Side-chain swaps in a minibinder for a streptococcal GIY-YIG protein

The target, a GIY-YIG domain-containing protein from Streptococcus: MNLQVQFFQNDVIKAIKGGVYQISLQKVDGERRVLYIGESFSMLIRCAQHLYQLRKYPEYLGMTAEILRDQNLILMFEILELEEAMGIRRKKEKEYIKKYRPLLQSGLSDRMLSIPRKKEAVANFLEI

The starting binder, 71 residues long: MAKKKKAKKKAKRKKIRKEMEELLKELAELIKNILNSDMETGDKRVERILEIAYELRRLAEELDEIEEEEQ

Structure prediction before any mutation:
């Protein structure tokens, strides 16, 4: 059995468009943590690329094989805000990153942490 | 001429929406077991998800163009 994926749920059609999105991880007890915030001209395409990368290189989201096999975990893709204008969208992305301090990002920019730091952060959140 | 062109655009919008609905159903099915498959099957699933995402975007743009011409 593998971790569950919630891919925009009822908002898939809206995700075709441009905007700011988040990736989060939920534990069996319901505790959630935002892992990553990004933007795209199509959130659906970008997040499909994330799923592709996750399968090939799960460590880029701080995931190990043991984590991916845990059926009690939920990886969630969600829209934060629709925005078609690239300049505005990128500004909003930075604001959301500063607000939510995603686990896998520096907290001041969209830059991700190094692979070892990402793995440590996810392991600490999951208490493993 | 105007009547035939309007009817043709209406039929095209309906066809595009139907294609999108079918792709959305396939996408939902692929997501259910995305990480649950053997290596080869799983790689094909994520490749298809990406293809569907690109196709949905293309169809949505085409639909928007038709709707803008009517406003």
């Amino acid at each position: 059995m593998n971790l569950q994926v919630q891919f925009f749920q009822n908002d898939v059609i809206k995700a075709i468009k441009g905007g700011v999105y988040q990736i989060s991880l939920q534990k069996v007890d319901g505790e959630r943590r935002v892992l990553y915030i990004g933007e795209s001209f199509s959130m659906l395409i970008r997040c499909a690329q994330h799923l592709y990368q996750l399968r090939k290189y799960p460590e880029y989201l701080g995931m190990t094989a043991e984590i991916l096999r845990d059926q009690n975990l939920i990886l969630m893709f969600e829209i934060l805000e629709l925005e078609e204008a690239m300049g505005i969208r990128r500004k909003k992305e930075k604001e959301y990153i500063k607000k939510y301090r995603p686990l896998l990002q520096s907290g001041l920019s969209d830059r991700m942490l190094s692979i070892p730091r990402k793995k440590e952060a996810v392991a600490n959140f999951l208490e493993i | 001429m105007a009547k035939k062109k309007k009817a043709k655009k209406k039929a095209k919008r309906k066809k595009i929406r139907k294609e999108m609905e079918e792709l959305l159903k396939e996408l939902a099915e692929l997501i259910k077991n995305i990480l649950n498959s053997d290596m080869e099957t799983g790689d094909k699933r994520v490749e298809r998800i990406l293809e569907i995402a690109y196709e949905l975007r293309r169809l949505a743009e085409e639909l928007d163009e038709i709707e803008e011409e009517e406003q």

The binder meets the target with two helices and the loop between them. Its first helix lies against target V5, F7, V12 and I13, and its loop reaches N2, L3 and R55. Its second helix runs along the target helix bearing L44, I45, A48, Q49 and Y52, then passes I16, K17 and F41.

Every structure and every effect on binding described here is computed, and none is measured. Each trial makes one or more swaps in the template, the best binder so far.

Trial 1. Y54V replaces a tyrosine in the binder's second helix that packs against target I45 and hydrogen-bonds to Q49. Predicted affinity is about the same, and the template stays. Valine keeps the I45 contact but cannot form the hydrogen bond, which suggests that this bond contributes little.

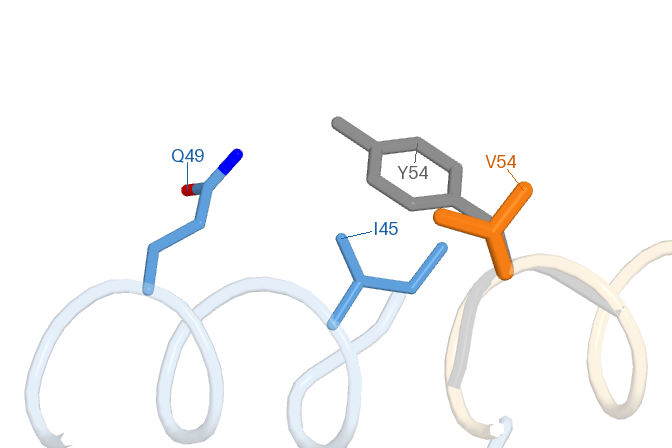
Y54V beside target I45 and Q49, with the old side chain in gray, the new one in orange and target residues in blue. The close-ups each come from a single predicted structure, whose polar contacts are dashed; the text counts only contacts that most of the models share.

Trial 2. Y54K+A60L changes the same tyrosine and an alanine, farther along the helix, that grazes target I16. Predicted affinity falls, and the pair is dropped. Binder K54 still touches target I45 and L60 rests on I16, but binder L56 leaves target L44 and binder D64 loses its salt bridge to K17. The new charge may be unwelcome, or the leucine may nudge the helix; the contacts do not settle which.

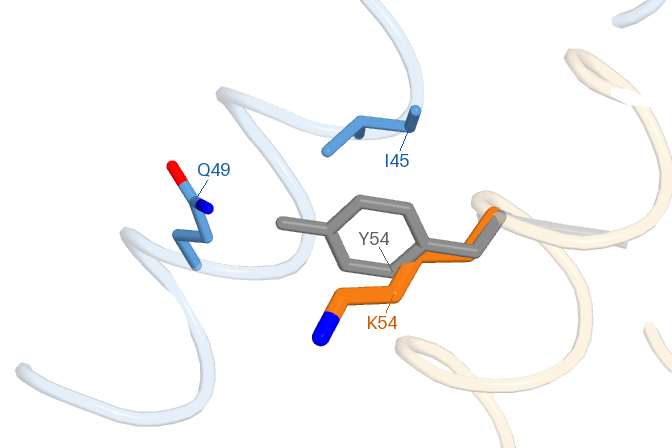
Y54K with target I45 and Q49.

Trial 3. E47L+L50F alters the middle of the second helix, where the glutamate lies against target Y52 and the leucine against A48 and Q49. Predicted affinity is much lower, so neither swap is kept. Binder L47 finds no steady partner, F50 spreads over target A48, Q49 and Y52, and binder Y54 loses its hydrogen bond to Q49. The ring may be too bulky between the helices, though its effect is not isolated.

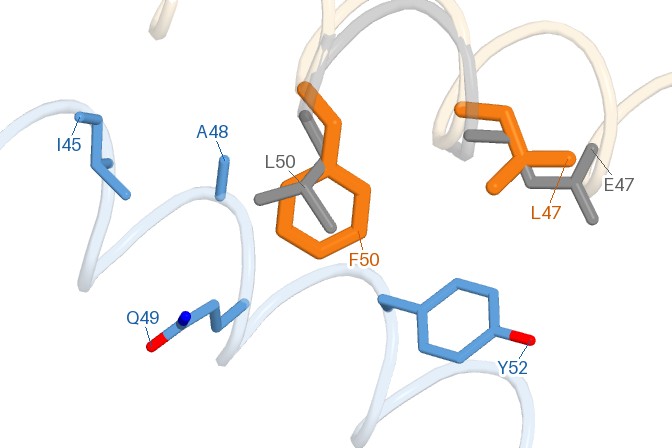
E47L+L50F with target I45, A48, Q49 and Y52.

Trial 4. D38L+D64E changes a loop aspartate with a backbone hydrogen bond to target R55, and the aspartate that pairs with target K17. The variant is expected to be a far weaker binder and is set aside. It has no reliable modelled position on the target, so no new contacts can be read. Aspartate often stabilizes turns and helix starts, and leucine at 38 may disturb that geometry.

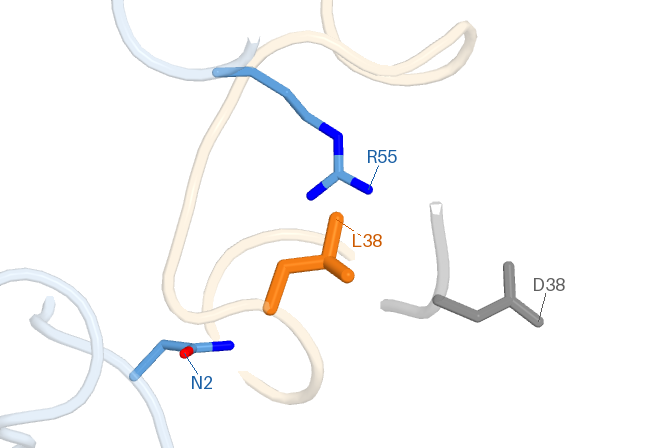
D38L near target N2 and R55, with the variant laid onto the template's pose.

Trial 5. V46L+L50A enlarges a valine that touches target Y52 and R55 and shrinks the leucine over A48 and Q49. Predicted affinity falls sharply, and the template is unchanged. The binder shifts, with its L46 now on target A48 and Y52 and its A50 on I45. The first helix gains contacts with target I13, L44 and L51, while the loop loses packing on L3 and V5. Redistributing bulk seems to change how the whole binder sits.

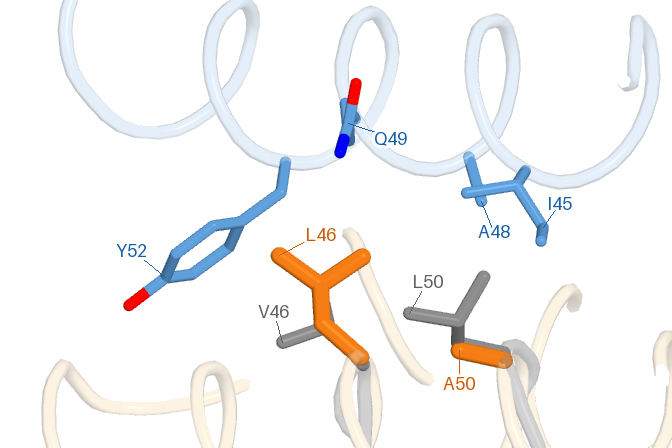
V46L+L50A with target I45, A48, Q49 and Y52, the old binder laid onto the new pose.

Trial 6. L35F replaces a loop leucine that rests on target N2 and L3. Predicted affinity rises, and this variant becomes the template. The phenylalanine keeps those partners, reaches target V5, L54, R55 and L68, and makes a backbone hydrogen bond to N2. Its broad ring probably fills a largely hydrophobic hollow that leucine only partly occupies.

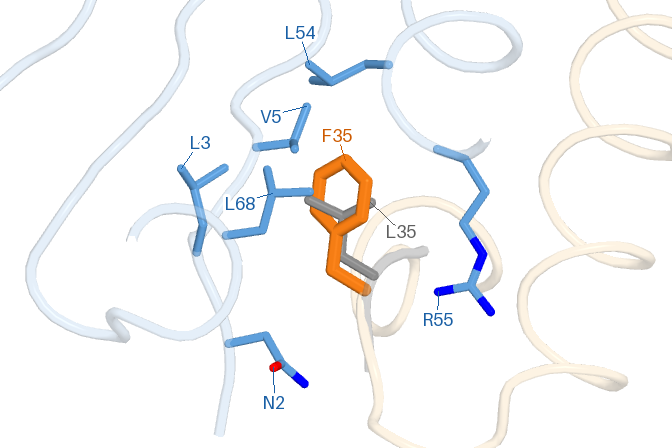
L35F with target N2, L3, V5, L54, R55 and L68.

Trial 7. I49V removes a carbon from a second-helix residue that contacts target A48. Predicted affinity barely moves, so isoleucine stays. Valine still reaches A48, although binder L27 slips off target F7 and binder I34 off L51. Either branched hydrophobic side chain appears adequate here.

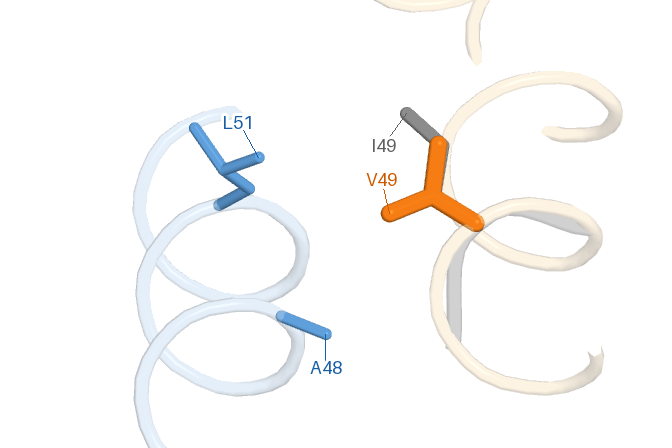
I49V with target A48 and L51.

Trial 8. V46N puts a polar amide in place of the valine against target Y52 and R55. Predicted affinity holds steady, and the template stays. Asparagine touches the same residues, so this position does not seem to require a hydrophobic side chain.

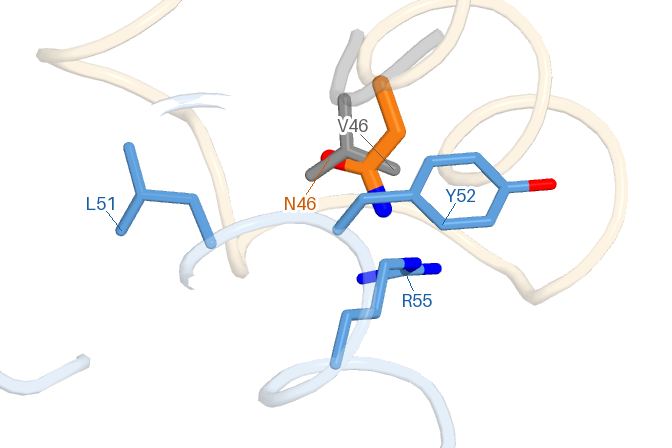
V46N with target L51, Y52 and R55.

Trial 9. M39W+A53F introduces two aromatic rings. The methionine, at the start of the second helix, has a backbone hydrogen bond to target R55, and the alanine sits against L44 and I45. Predicted affinity is far lower, and both swaps are discarded. The model cannot place this binder with confidence. An alanine already touching the opposite helix probably leaves little room for a ring, but the tryptophan may also contribute.

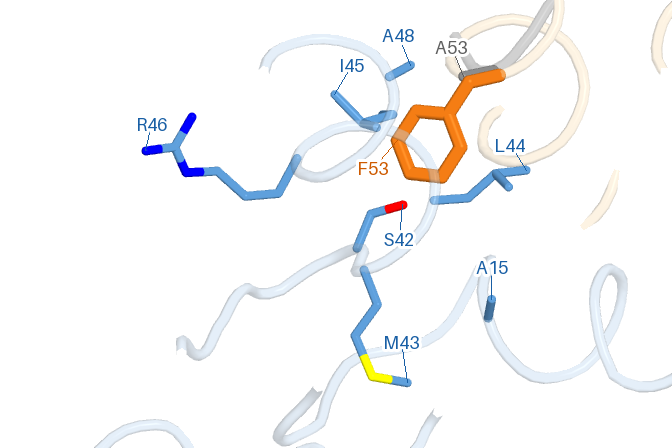
A53F near target L44, I45 and A48, with the variant laid onto the template's pose.

Trial 10. V46A trims the valine on target Y52 and R55 to a methyl group. Predicted affinity is essentially unchanged, and valine is retained. Alanine still touches both residues, while binder I34 loses contact with target L51. Together with V46N, this suggests that a compact side chain suffices, polar or not.

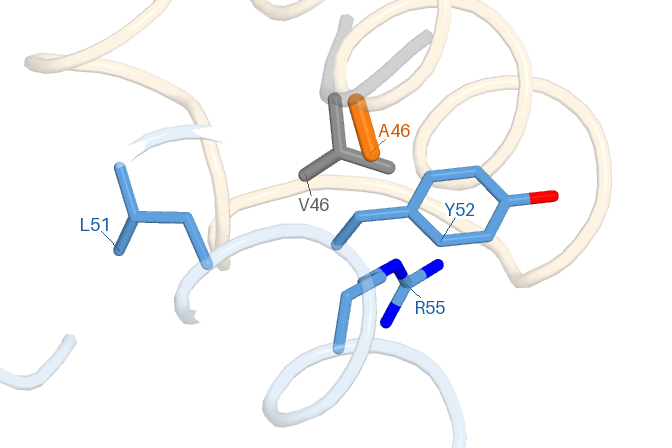
V46A with target L51, Y52 and R55.

Trial 11. D43M+R57Y replaces two charged residues in the second helix. In the template, the aspartate forms salt bridges with target R55 and K56, while the arginine packs against I16, F41 and I45 and hydrogen-bonds to the backbone of I16 and F41. The variant is expected to be a stronger binder and becomes the template. Binder M43 lies along target Y52, R55 and K56, and Y57 covers I16, F41, S42 and I45. Binder I34 and S37 gain backbone hydrogen bonds to target R55, while M39 loses its bond to R55 and Y54 its bond to Q49. Packing against nonpolar surface, including the carbon chains of arginine and lysine, may outweigh the lost polar contacts, but neither swap can be credited alone.

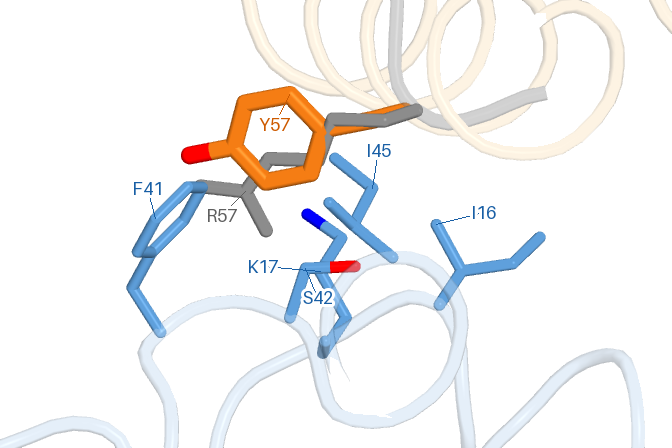
R57Y with target I16, K17, F41, S42 and I45.

Trial 12. L56A+D64L shortens a leucine on target I16 and L44 and removes the salt bridge to K17. Predicted affinity stays level, and the pair is not adopted. Binder A56 keeps only I16, L64 has no steady target contact, and binder M20 now touches I16, perhaps compensating. The L44 contact and the salt bridge look dispensable, so their loss is unlikely to be the whole explanation for trial 2.

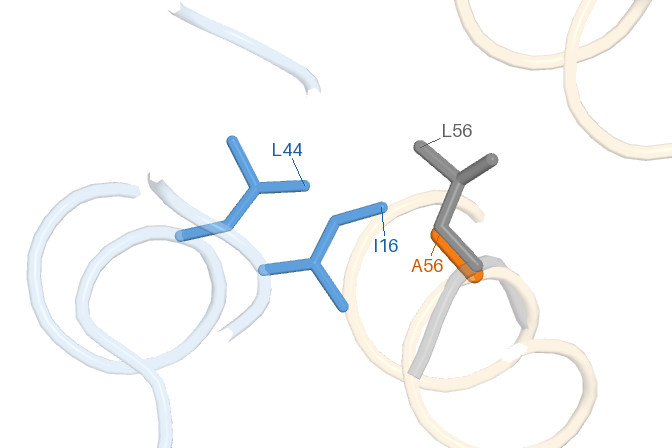
L56A with target I16 and L44.

Trial 13. L27A+A53I shrinks a first-helix leucine on target F7 and enlarges the alanine facing L44 and I45. Predicted affinity falls steeply, and the template stands. No dependable pose emerges. As in trial 9, a larger residue at 53 may crowd the target helix, although removing the leucine could also loosen the first helix.

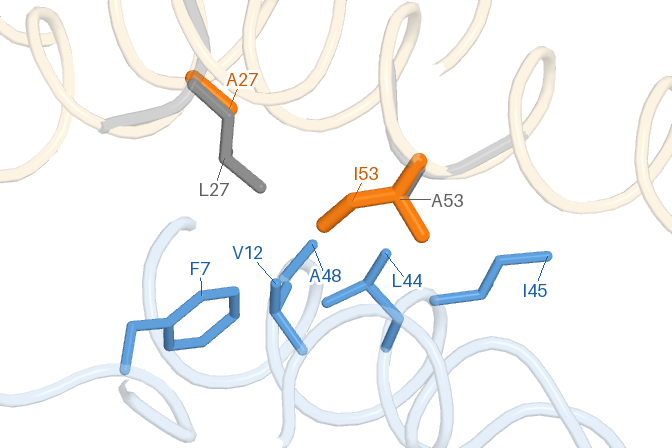
L27A+A53I near target F7, V12, L44, I45 and A48, with the variant laid onto the template's pose.

Trial 14. E47A cuts back the glutamate that lies against target Y52. Predicted affinity is much as before, so glutamate stays. Alanine only brushes Y52, and binder F35 and N36 lose their hydrogen bonds to target N2. None of these interactions seems essential, which makes L50F the likelier, though unproven, cause of the fall in trial 3.

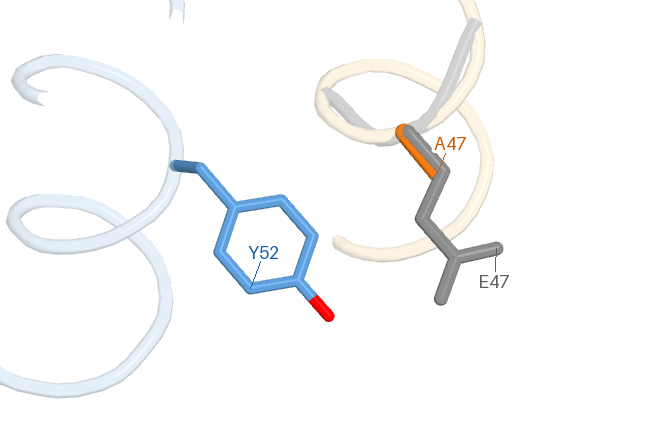
E47A with target Y52.

Trial 15. I34L exchanges isomers at a loop residue that packs against target L51 and has a backbone hydrogen bond to R55. This variant is expected to be a much weaker binder and is dropped. Its placement is too uncertain to show contacts. Since the L51 contact disappears harmlessly in trials 7 and 10, isoleucine's branch near the backbone may matter more for shaping the loop.

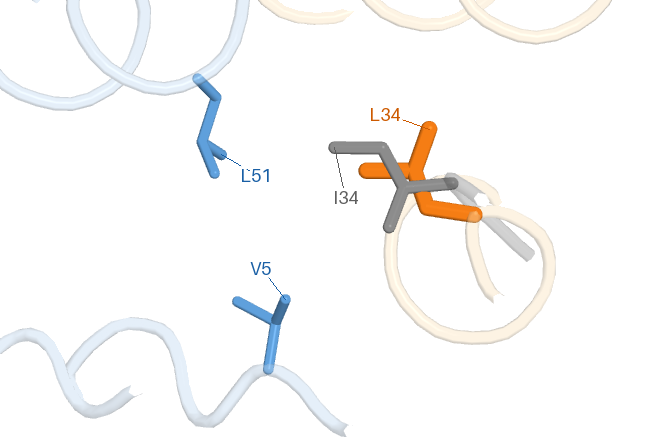
I34L near target V5 and L51, with the variant laid onto the template's pose.

Trial 16. M43S+V46R changes the methionine on target Y52, R55 and K56 and the valine on Y52 and R55. Predicted affinity is much lower, and neither swap is carried forward. Binder S43 makes no steady contact, and R46 keeps the valine's partners but brings a positive charge close to target R55. Binder I34 loses its bond to R55 and F35 leaves target L54 and L68, although I34 gains V5 and Y54 regains Q49. Lost packing and charge repulsion plausibly combine to unseat the loop.

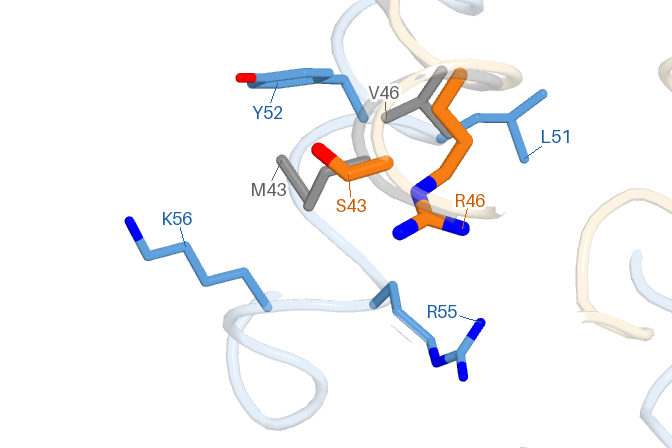
M43S+V46R with target L51, Y52, R55 and K56.

Trial 17. F35I replaces the loop phenylalanine, which touches target N2, L3, L54, R55 and L68. Predicted affinity falls a long way, and phenylalanine stays. The model finds no convincing arrangement for the complex. Isoleucine probably lacks the ring's reach, and because leucine does hold a pose in the starting binder, the position of the branch may matter too.

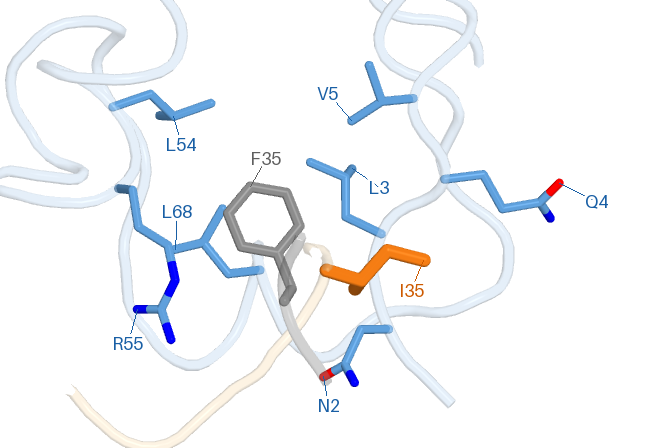
F35I near target N2, L3, V5, L54, R55 and L68, with the variant laid onto the template's pose.

Trial 18. A60N+D64E changes the alanine that skims target I16 and K17 and lengthens the aspartate paired with K17. Predicted affinity shows no real change, and the template stays. Binder N60 rests on I16, and E64 preserves the salt bridge. This end of the helix seems tolerant, which points to D38L as the likelier problem in trial 4.

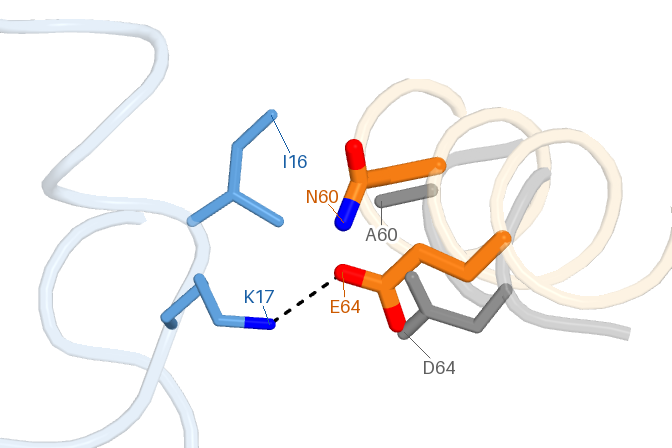
A60N+D64E with target I16 and K17.

The best design is the template from trial 11, carrying L35F+D43M+R57Y. Its modelled interface is confident, and its predicted affinity is far higher than that of the starting binder.

Its sequence: MAKKKKAKKKAKRKKIRKEMEELLKELAELIKNIFNSDMETGMKRVERILEIAYELYRLAEELDEIEEEEQ

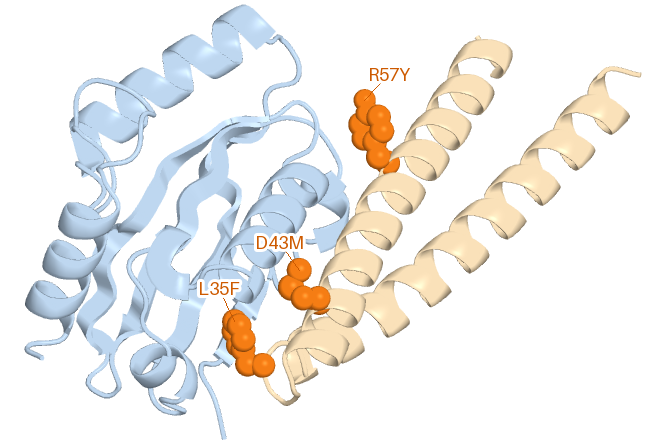
The final complex, with the target in pale blue, the binder in pale orange and the side chains that differ from the start as orange spheres.

For this target, the predictions favor a loop anchored by phenylalanine at binder position 35, among target L3, L54, R55 and L68. Beside it they favor isoleucine at 34 and a backbone that can hydrogen-bond to target R55. On the second helix they favor, as a pair, methionine at 43 along target Y52, R55 and K56 and tyrosine at 57 over I16, F41 and I45. Binder L24, L27 and I31 supply hydrophobic cover for target V5, F7, V12 and I13, though none is varied alone.

Binder positions 46, 47, 49, 54, 56, 60 and 64 accept certain substitutions with little predicted effect, and the polar links to target N2, Q49 and K17 appear optional. The clearest swaps to avoid are I34L and F35I. With less certainty, because they come from paired swaps, the predictions favor keeping aspartate at 38, leucine at 50 and a small residue at 53, and avoiding a positive charge at 46, next to target R55.